# Side-chain swaps in a minibinder against a Leuconostoc reductase-domain protein

The starting design was a helical minibinder of 69 residues, set against the pyrroline-5-carboxylate reductase catalytic N-terminal domain-containing protein from Leuconostoc.

Target sequence: MTIAIIGAGNIGRAIATNLSKHGQQFLLANRTVSKAKHLADEIGDNATVVTVEEAIDQADTIILAIFFADEKQLIEKYQQQLASKLVIDPSNPISFDATGTMSRTLPDGVSAGSEIKKLLLADTLYAKAFGSLDAKTLIAGGDYQDSQVILYFAADTSKAIDKVSELITNAGFAPKLVGTVDESALDIEVGGALHQMGGLNGAVPTLDSVK

Starting binder: MTFEEALEEFMSKYLSGEQVQALLKDYAESTNVPAVMRKVAKAIRDVHGEDNEEVQQAIIDFIQVNFFQ

Structure prediction before any mutation:
């Protein structure tokens, strides 16, 4: 499995940091190359800086750690090159006001994961993952209060489920499948029952706390 | 630059050092980051006015750029 992280913002940093802690190598790309280089300098030898085009060409598993709107533009641009790859989507459709109050930018009941999946070719695999915790919780890693932190995910095929489960495990977290993308991605997006900024009400889900 | 460093730098433009340190402590101790961001926004708006459009936009920009990307 050749892994690429596209995006060197807070979510991309959190994923890259945890993968590196557990010895996973990956390609790292960002639209602004200097941000990818800076992050790779902090992480060390497990991160290899490439262009976005190189990441898409070389990887079989691509984590799109960028804003939801930018993700749609990237997928529209590279739809053919993403054929037969696994796309992992941590994004959330959100905005903030001056009081710091967050809201969704999609109508109630409309999943960002389902909307992104519609843009992909039929042979492109997709999973909604890494987006159910805020960046502060995610970067802190998979160990919390003497238990392993759960990362919920949604995927449609056994191949995607196996790959995402391995990746989440390699990042130091406990993977937990919640269902198919169309049925369950909304639960793990912001405001959803299994999202830290939703039904979890700021809690950090662990194997001990859920069972 | 870490989010905590970015948050400190941002708050220092609008708040006293005492307020900045109190809010950084809240951030460090909390798993409810959205609640802390609302506290930050409230503190800044209390000092500079709830109707100050430049301050409102600065708060929005900071949170969107640094919190969820």
């Amino acid at each position: 499995m050749t892994i690429a992280i596209i995006g060197a913002g807070n979510i991309g940093r959190a994923i890259a940091t945890n993968l590196s802690k557990h010895g996973q190598q990956f390609l790292l790309a960002n639209r602004t190359v200097s941000k990818a280089k800076h992050l790779a300098d902090e992480i060390g030898d497990n991160a290899t800086v490439v262009t976005v085009e190189e990441a898409i060409d070389q990887a079989d598993t691509i984590i799109l750690a960028i804003f939801f709107a930018d993700e749609k533009q990237l997928i529209e641009k590279y739809q053919q090159q993403l054929a037969s790859k696994l796309v992992i989507d941590p994004s959330n459709p959100i905005s903030f006001d001056a009081t710091g109050t967050m809201s969704r930018t999609l109508p109630d009941g409309v999943s960002a994961g389902s909307e992104i999946k519609k843009l992909l070719l039929a042979d492109t695999l997709y999973a909604k993952a890494f987006g159910s915790l805020d960046a502060k919780t995610l970067i802190a890693g998979g160990d919390y209060q003497d238990s392993q932190v759960i990362l919920y995910f949604a995927a449609d095929t056994s191949k995607a489920i196996d790959k995402v489960s391995e990746l989440i495990t390699n990042a130091g977290f406990a993977p937990k499948l919640v269902g198919t993308v169309d049925e369950s991605a909304l639960d793990i997006e912001v405001g959803g029952a299994l999202h830290q900024m939703g039904g979890l009400n700021g809690a950090v889900p662990t194997l001990d706390s859920v069972k | 630059m870490t989010f905590e460093e970015a948050l400190e730098e941002f708050m220092s433009k609008y708040l006293s050092g005492e307020q900045v340190q109190a809010l950084l402590k809240d951030y460090a101790e909390s798993t409810n980051v959205p609640a802390v961001m609302r506290k930050v926004a409230k503190a800044i708006r209390d000092v500079h006015g709830e109707d100050n459009e430049e301050v409102q936009q600065a708060i929005i920009d900071f949170i969107q750029v640094n919190f969820f990307q």

Binder helices 3 and 4 lay against the target's I94 to G100 stretch, where two strands are joined by a turn at A98 and T99. The end of helix 2 and the following loop met target K136 and G202, while the binder's tail reached target N10, I11 and F67.

All structures and effects on binding described here are computed estimates, plausible but unmeasured. Each step was made on the incumbent, the best design so far, and compared with it. Swaps always name binder positions.

## Step 1: I63K

In helix 4, I63 rested against target F96. Swapping it for lysine was predicted to be very damaging. The binder could no longer be placed reliably, probably because a charged group is costly to bury against an aromatic ring.

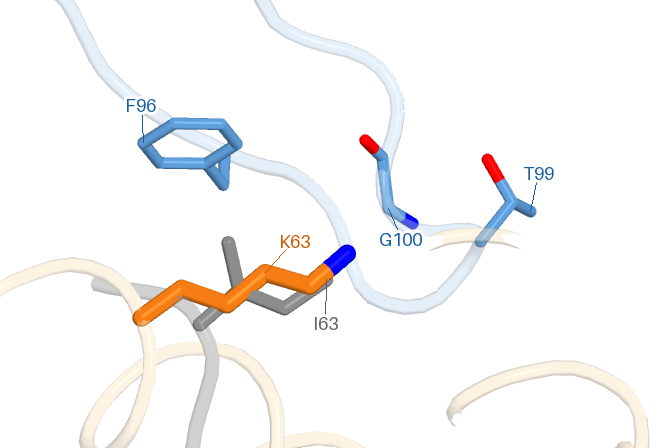
I63K, with the old side chain in gray, the new one in orange, and target F96, T99 and G100 in blue. These views use one predicted model apiece and draw its polar contacts as dashes; the text goes by what most predictions agree on, which may be fewer bonds.

## Step 2: T31Y

Tyrosine replaced T31, a loop residue hydrogen-bonded to the backbone of target G202. The result was a large predicted loss. No dependable binding mode emerged, suggesting that the ring could not fit where the small threonine had bonded.

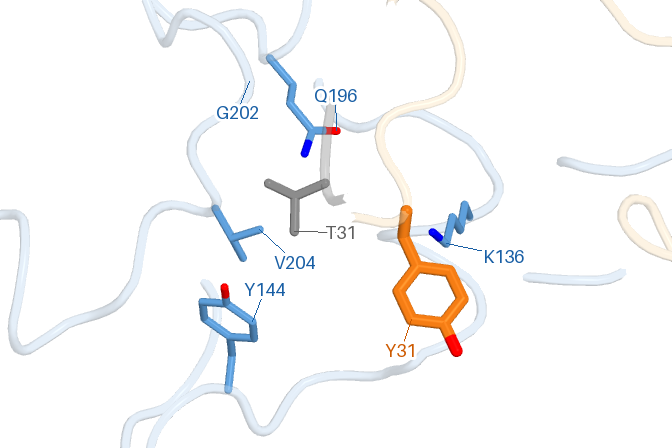
T31Y laid onto the incumbent's pose, with target K136, Y144, Q196, G202 and V204.

## Step 3: Q64Y

Q64 in helix 4 only grazed target F67, S95 and F96. With tyrosine there, the design underperformed in silico. The ring leaned on target F67, but that contact may not have made up for losing a flexible amide beside the strand.

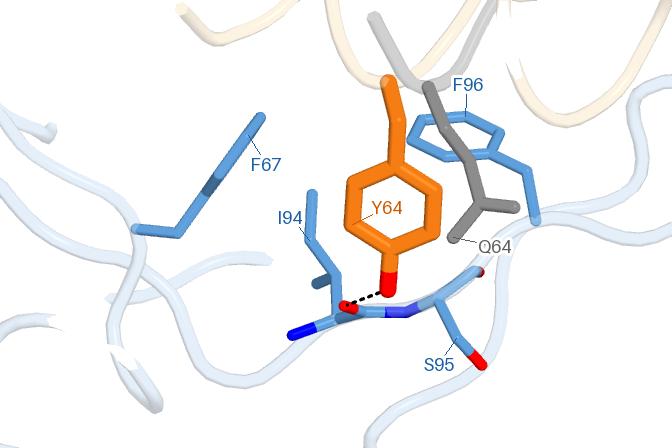
Q64Y beside target F67, I94, S95 and F96.

## Step 4: R38N

R38 in helix 3, which lay over target G100, became asparagine. The swap was expected to hurt badly, and the binder's position became uncertain. Glycine leaves the target's backbone exposed, and asparagine was perhaps too small to cover it.

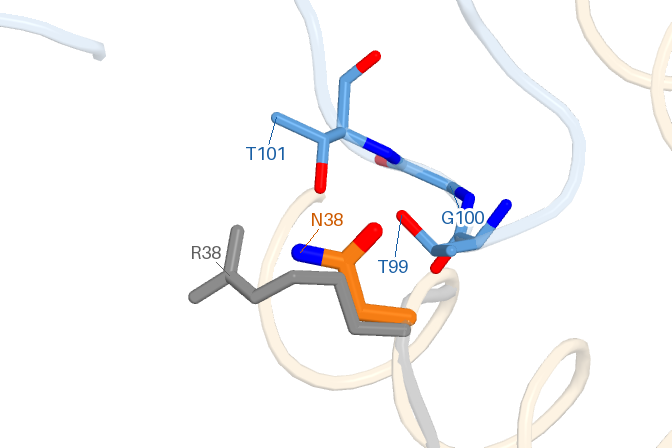
R38N superimposed on the incumbent's pose, with target T99, G100 and T101.

## Step 5: F68A

In the binder's tail, F68 touched target I94, F96 and M197. Trimming it to alanine was predicted to be helpful, and this variant displaced the starting design as incumbent.

A68 sat against target F67 and I94. Binder T31 gained contact with target Y144, and binder N32 with target G202, although binder Q69 lost its backbone hydrogen bond to target N10. Removing the ring may have let the distant loop settle closer.

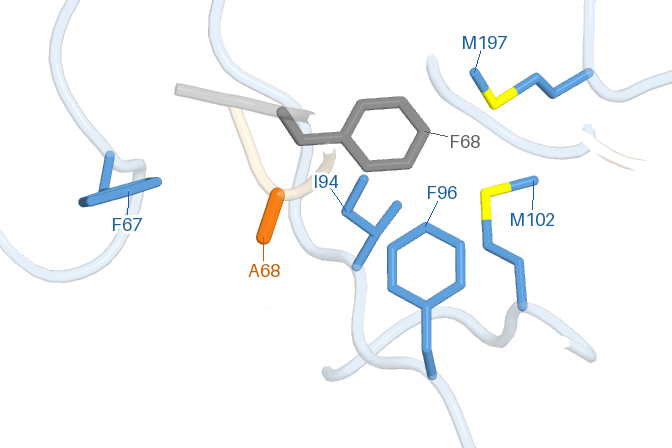
F68A among target F67, I94, F96, M102 and M197.

## Step 6: R45K

In the incumbent, R45 of helix 3 merely brushed target A98 and T99. Lysine kept the charge, yet was predicted to be severely harmful and left no trustworthy complex. Such light contacts do not explain so large an effect.

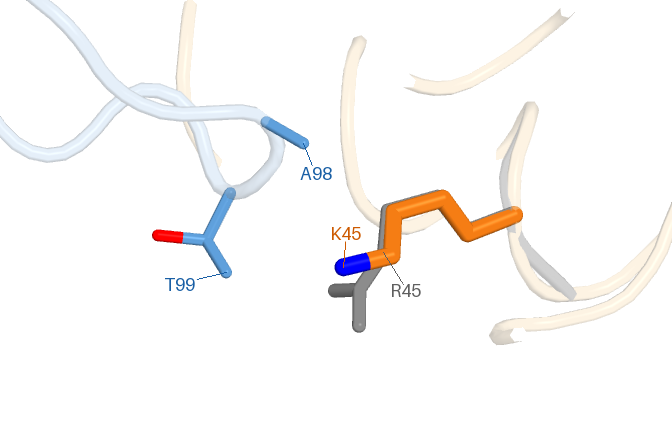
R45K laid onto the incumbent's pose near target A98 and T99.

## Step 7: V33Y + R45L

Two helix 3 residues changed together: V33, which lay against target D134 and K136, became tyrosine, and R45, at the fringe of target A98 and T99, became leucine. The pair greatly underperformed in silico, with no convincing placement. Crowding at position 33, loss of the arginine, or both could have been responsible.

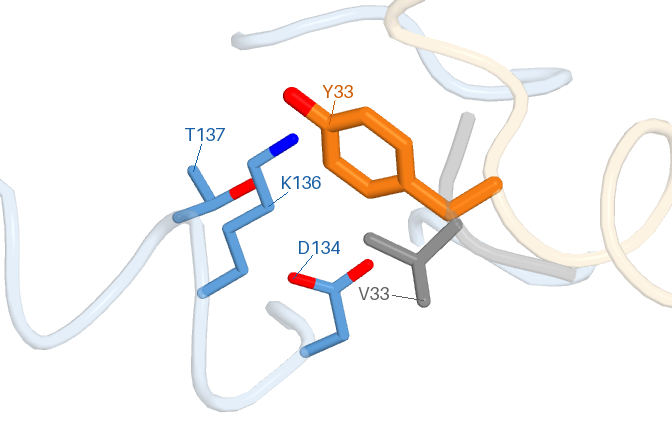
V33Y with target D134, K136 and T137.

## Step 8: T31Q

By now T31 touched target Y144 and V204, bonded through its own backbone to target Q196, and retained its bond to the backbone of target G202. Glutamine in its place brought a heavy predicted loss and an unresolved binding mode. Together with T31Y, this suggests a niche too tight for longer side chains, even polar ones.

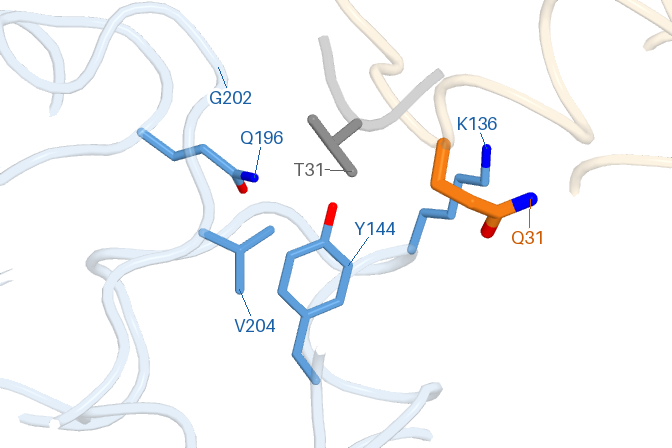
T31Q overlaid on the incumbent's pose, with target K136, Y144, Q196, G202 and V204.

## Step 9: A41Q

A41 in helix 3 pressed against target T99. A swap to glutamine was predicted to be highly damaging. The binder found no reliable seat, presumably because the helix passes too close to the turn to admit a long side chain.

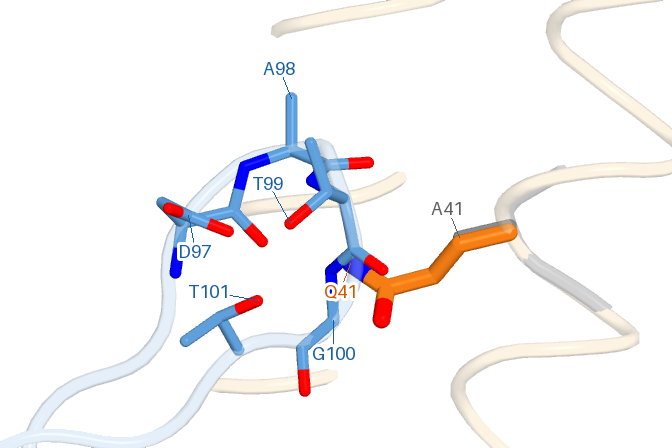
A41Q laid onto the incumbent's pose, with target D97 through T101.

## Step 10: V33P

Proline replaced V33 at the start of helix 3, against target D134 and K136. It was predicted to be tolerated, with no clear advantage, so the incumbent kept valine.

P33 preserved both contacts. The backbones of binder M1 and A28 gained hydrogen bonds to target R13 and K136, respectively, and binder R38 reached target T101. However, binder T31 lost its links to target Y144, Q196 and G202, so the changes may have cancelled out.

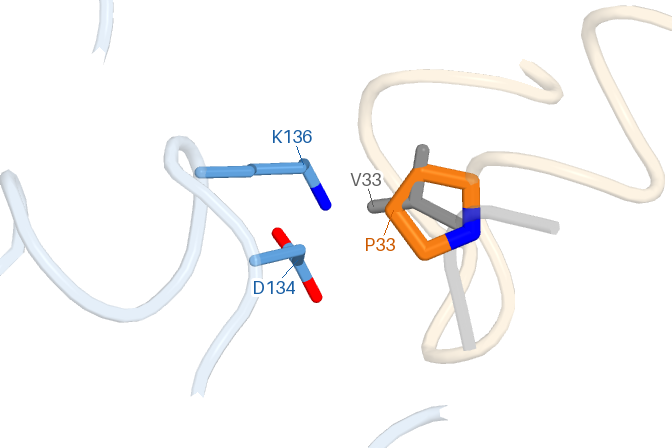
V33P next to target D134 and K136.

## Step 11: Q56N

Q56 in helix 4, in contact with target A98, was shortened to asparagine. This gave a large predicted gain and was carried forward. N56 still touched target A98, so the contacts leave the gain unexplained, though a shorter amide might fit the turn with less strain.

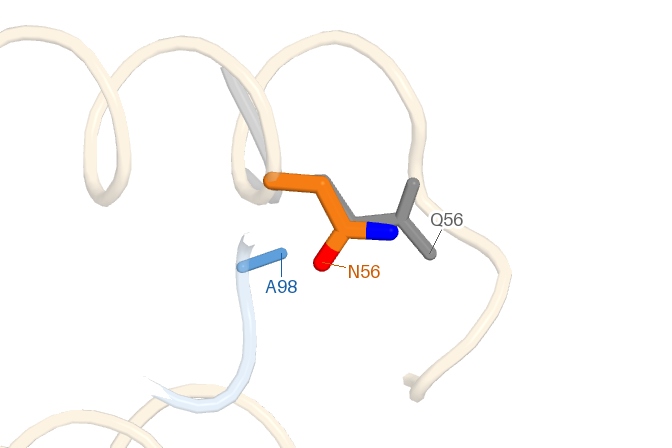
Q56N facing target A98.

## Step 12: A28E + R38H

Glutamate replaced A28 in helix 2, whose backbone bonded to target K136, and histidine replaced R38 over target G100. The combination was expected to hurt and was set aside.

E28 kept the backbone bond, while H38 touched target G100 and T101 and hydrogen-bonded to the backbone of target T99. These added contacts do not account for the loss. Step 4 hints that the arginine was missed, but neither swap was tested alone.

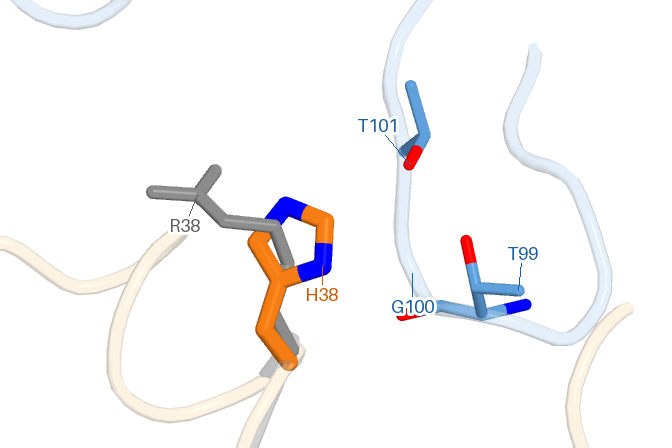
R38H with target T99, G100 and T101.

## Step 13: F3L

F3 in helix 1 made only glancing contact with target N10. The leucine variant outperformed the incumbent in silico and took its place. L3 nestled against target N10, A135 and K136, and the backbone of binder Q69 gained a hydrogen bond to target N92. The smaller, branched side chain probably fitted where the flat ring could not.

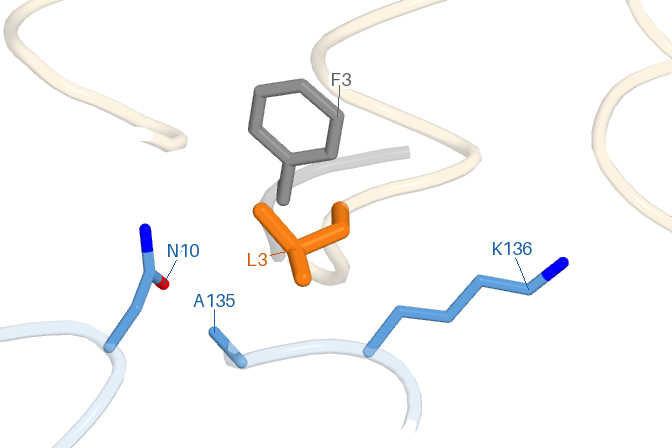
F3L near target N10, A135 and K136.

## Step 14: P34G + I63L

P34 in helix 3, resting on target M197, became glycine, and I63, on target F96, became leucine. The pair was predicted to be advantageous, and both swaps were kept.

G34 scarcely reached target M197, but binder V33 now met it. L63 stayed on target F96 and was joined there by binder F67. Target K136 gained a bond from the backbone of binder A28 and lost contact with binder L3. Unlike lysine, leucine kept position 63 nonpolar. Repacking may explain the gain, though neither swap can be credited separately.

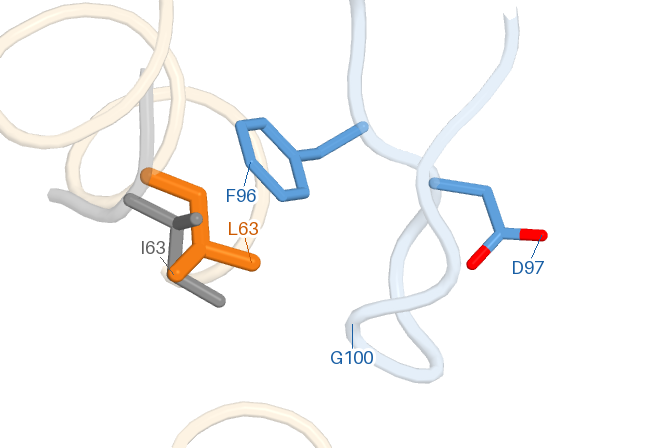
I63L with target F96, D97 and G100.

## Step 15: N32H

Loop residue N32 bonded to the backbone of target N201 and touched target G202. Histidine there was predicted to be harmless but no better, and was not retained. H32 hydrogen-bonded to N201 and lay against both target residues, while binder V33 lost target M197, apparently an even trade.

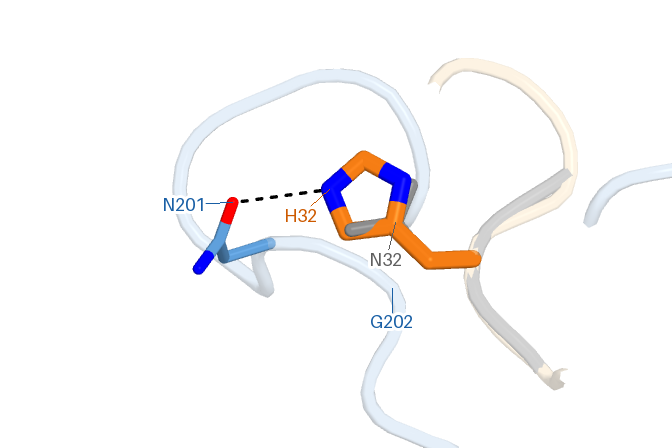
N32H beside target N201 and G202.

## The final design: F3L + P34G + Q56N + I63L + F68A

The design from step 14 was the best overall and far outperformed the start in silico, with a confidently predicted interface.

Final binder: MTLEEALEEFMSKYLSGEQVQALLKDYAESTNVGAVMRKVAKAIRDVHGEDNEEVNQAIIDFLQVNFAQ

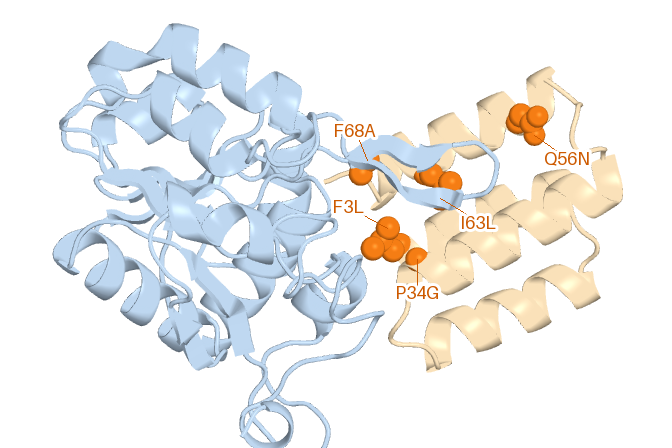
The whole final complex, with the target in pale blue, the binder in pale orange, and side chains that differ from the start as orange spheres.

## What the target wants from a binder

The predictions favor a close, largely nonpolar fit along target I94 to T101. Binder L63, F67 and A68 gathered around target F96, with alanine preferred to phenylalanine at 68. Binder N56, I59 and I60 covered target A98, with asparagine strongly preferred to glutamine at 56. Over target T99 and G100, the favored binder arrangement was a small A41 between arginines at 38 and 45.

At the neighboring patch, the predictions favor a short, hydrogen-bonding threonine at binder position 31, a compact valine or proline at 33, and backbone groups available to target K136. Binder position 32 accepted asparagine or histidine, and position 3 preferred leucine to phenylalanine.

They weigh most heavily against a positive charge at binder position 63, added bulk at 31 or 41, and replacing either arginine, even with lysine at 45. Less strongly, they disfavor tyrosine at 64, where the final design's glutamine bonded to the backbone of target F96.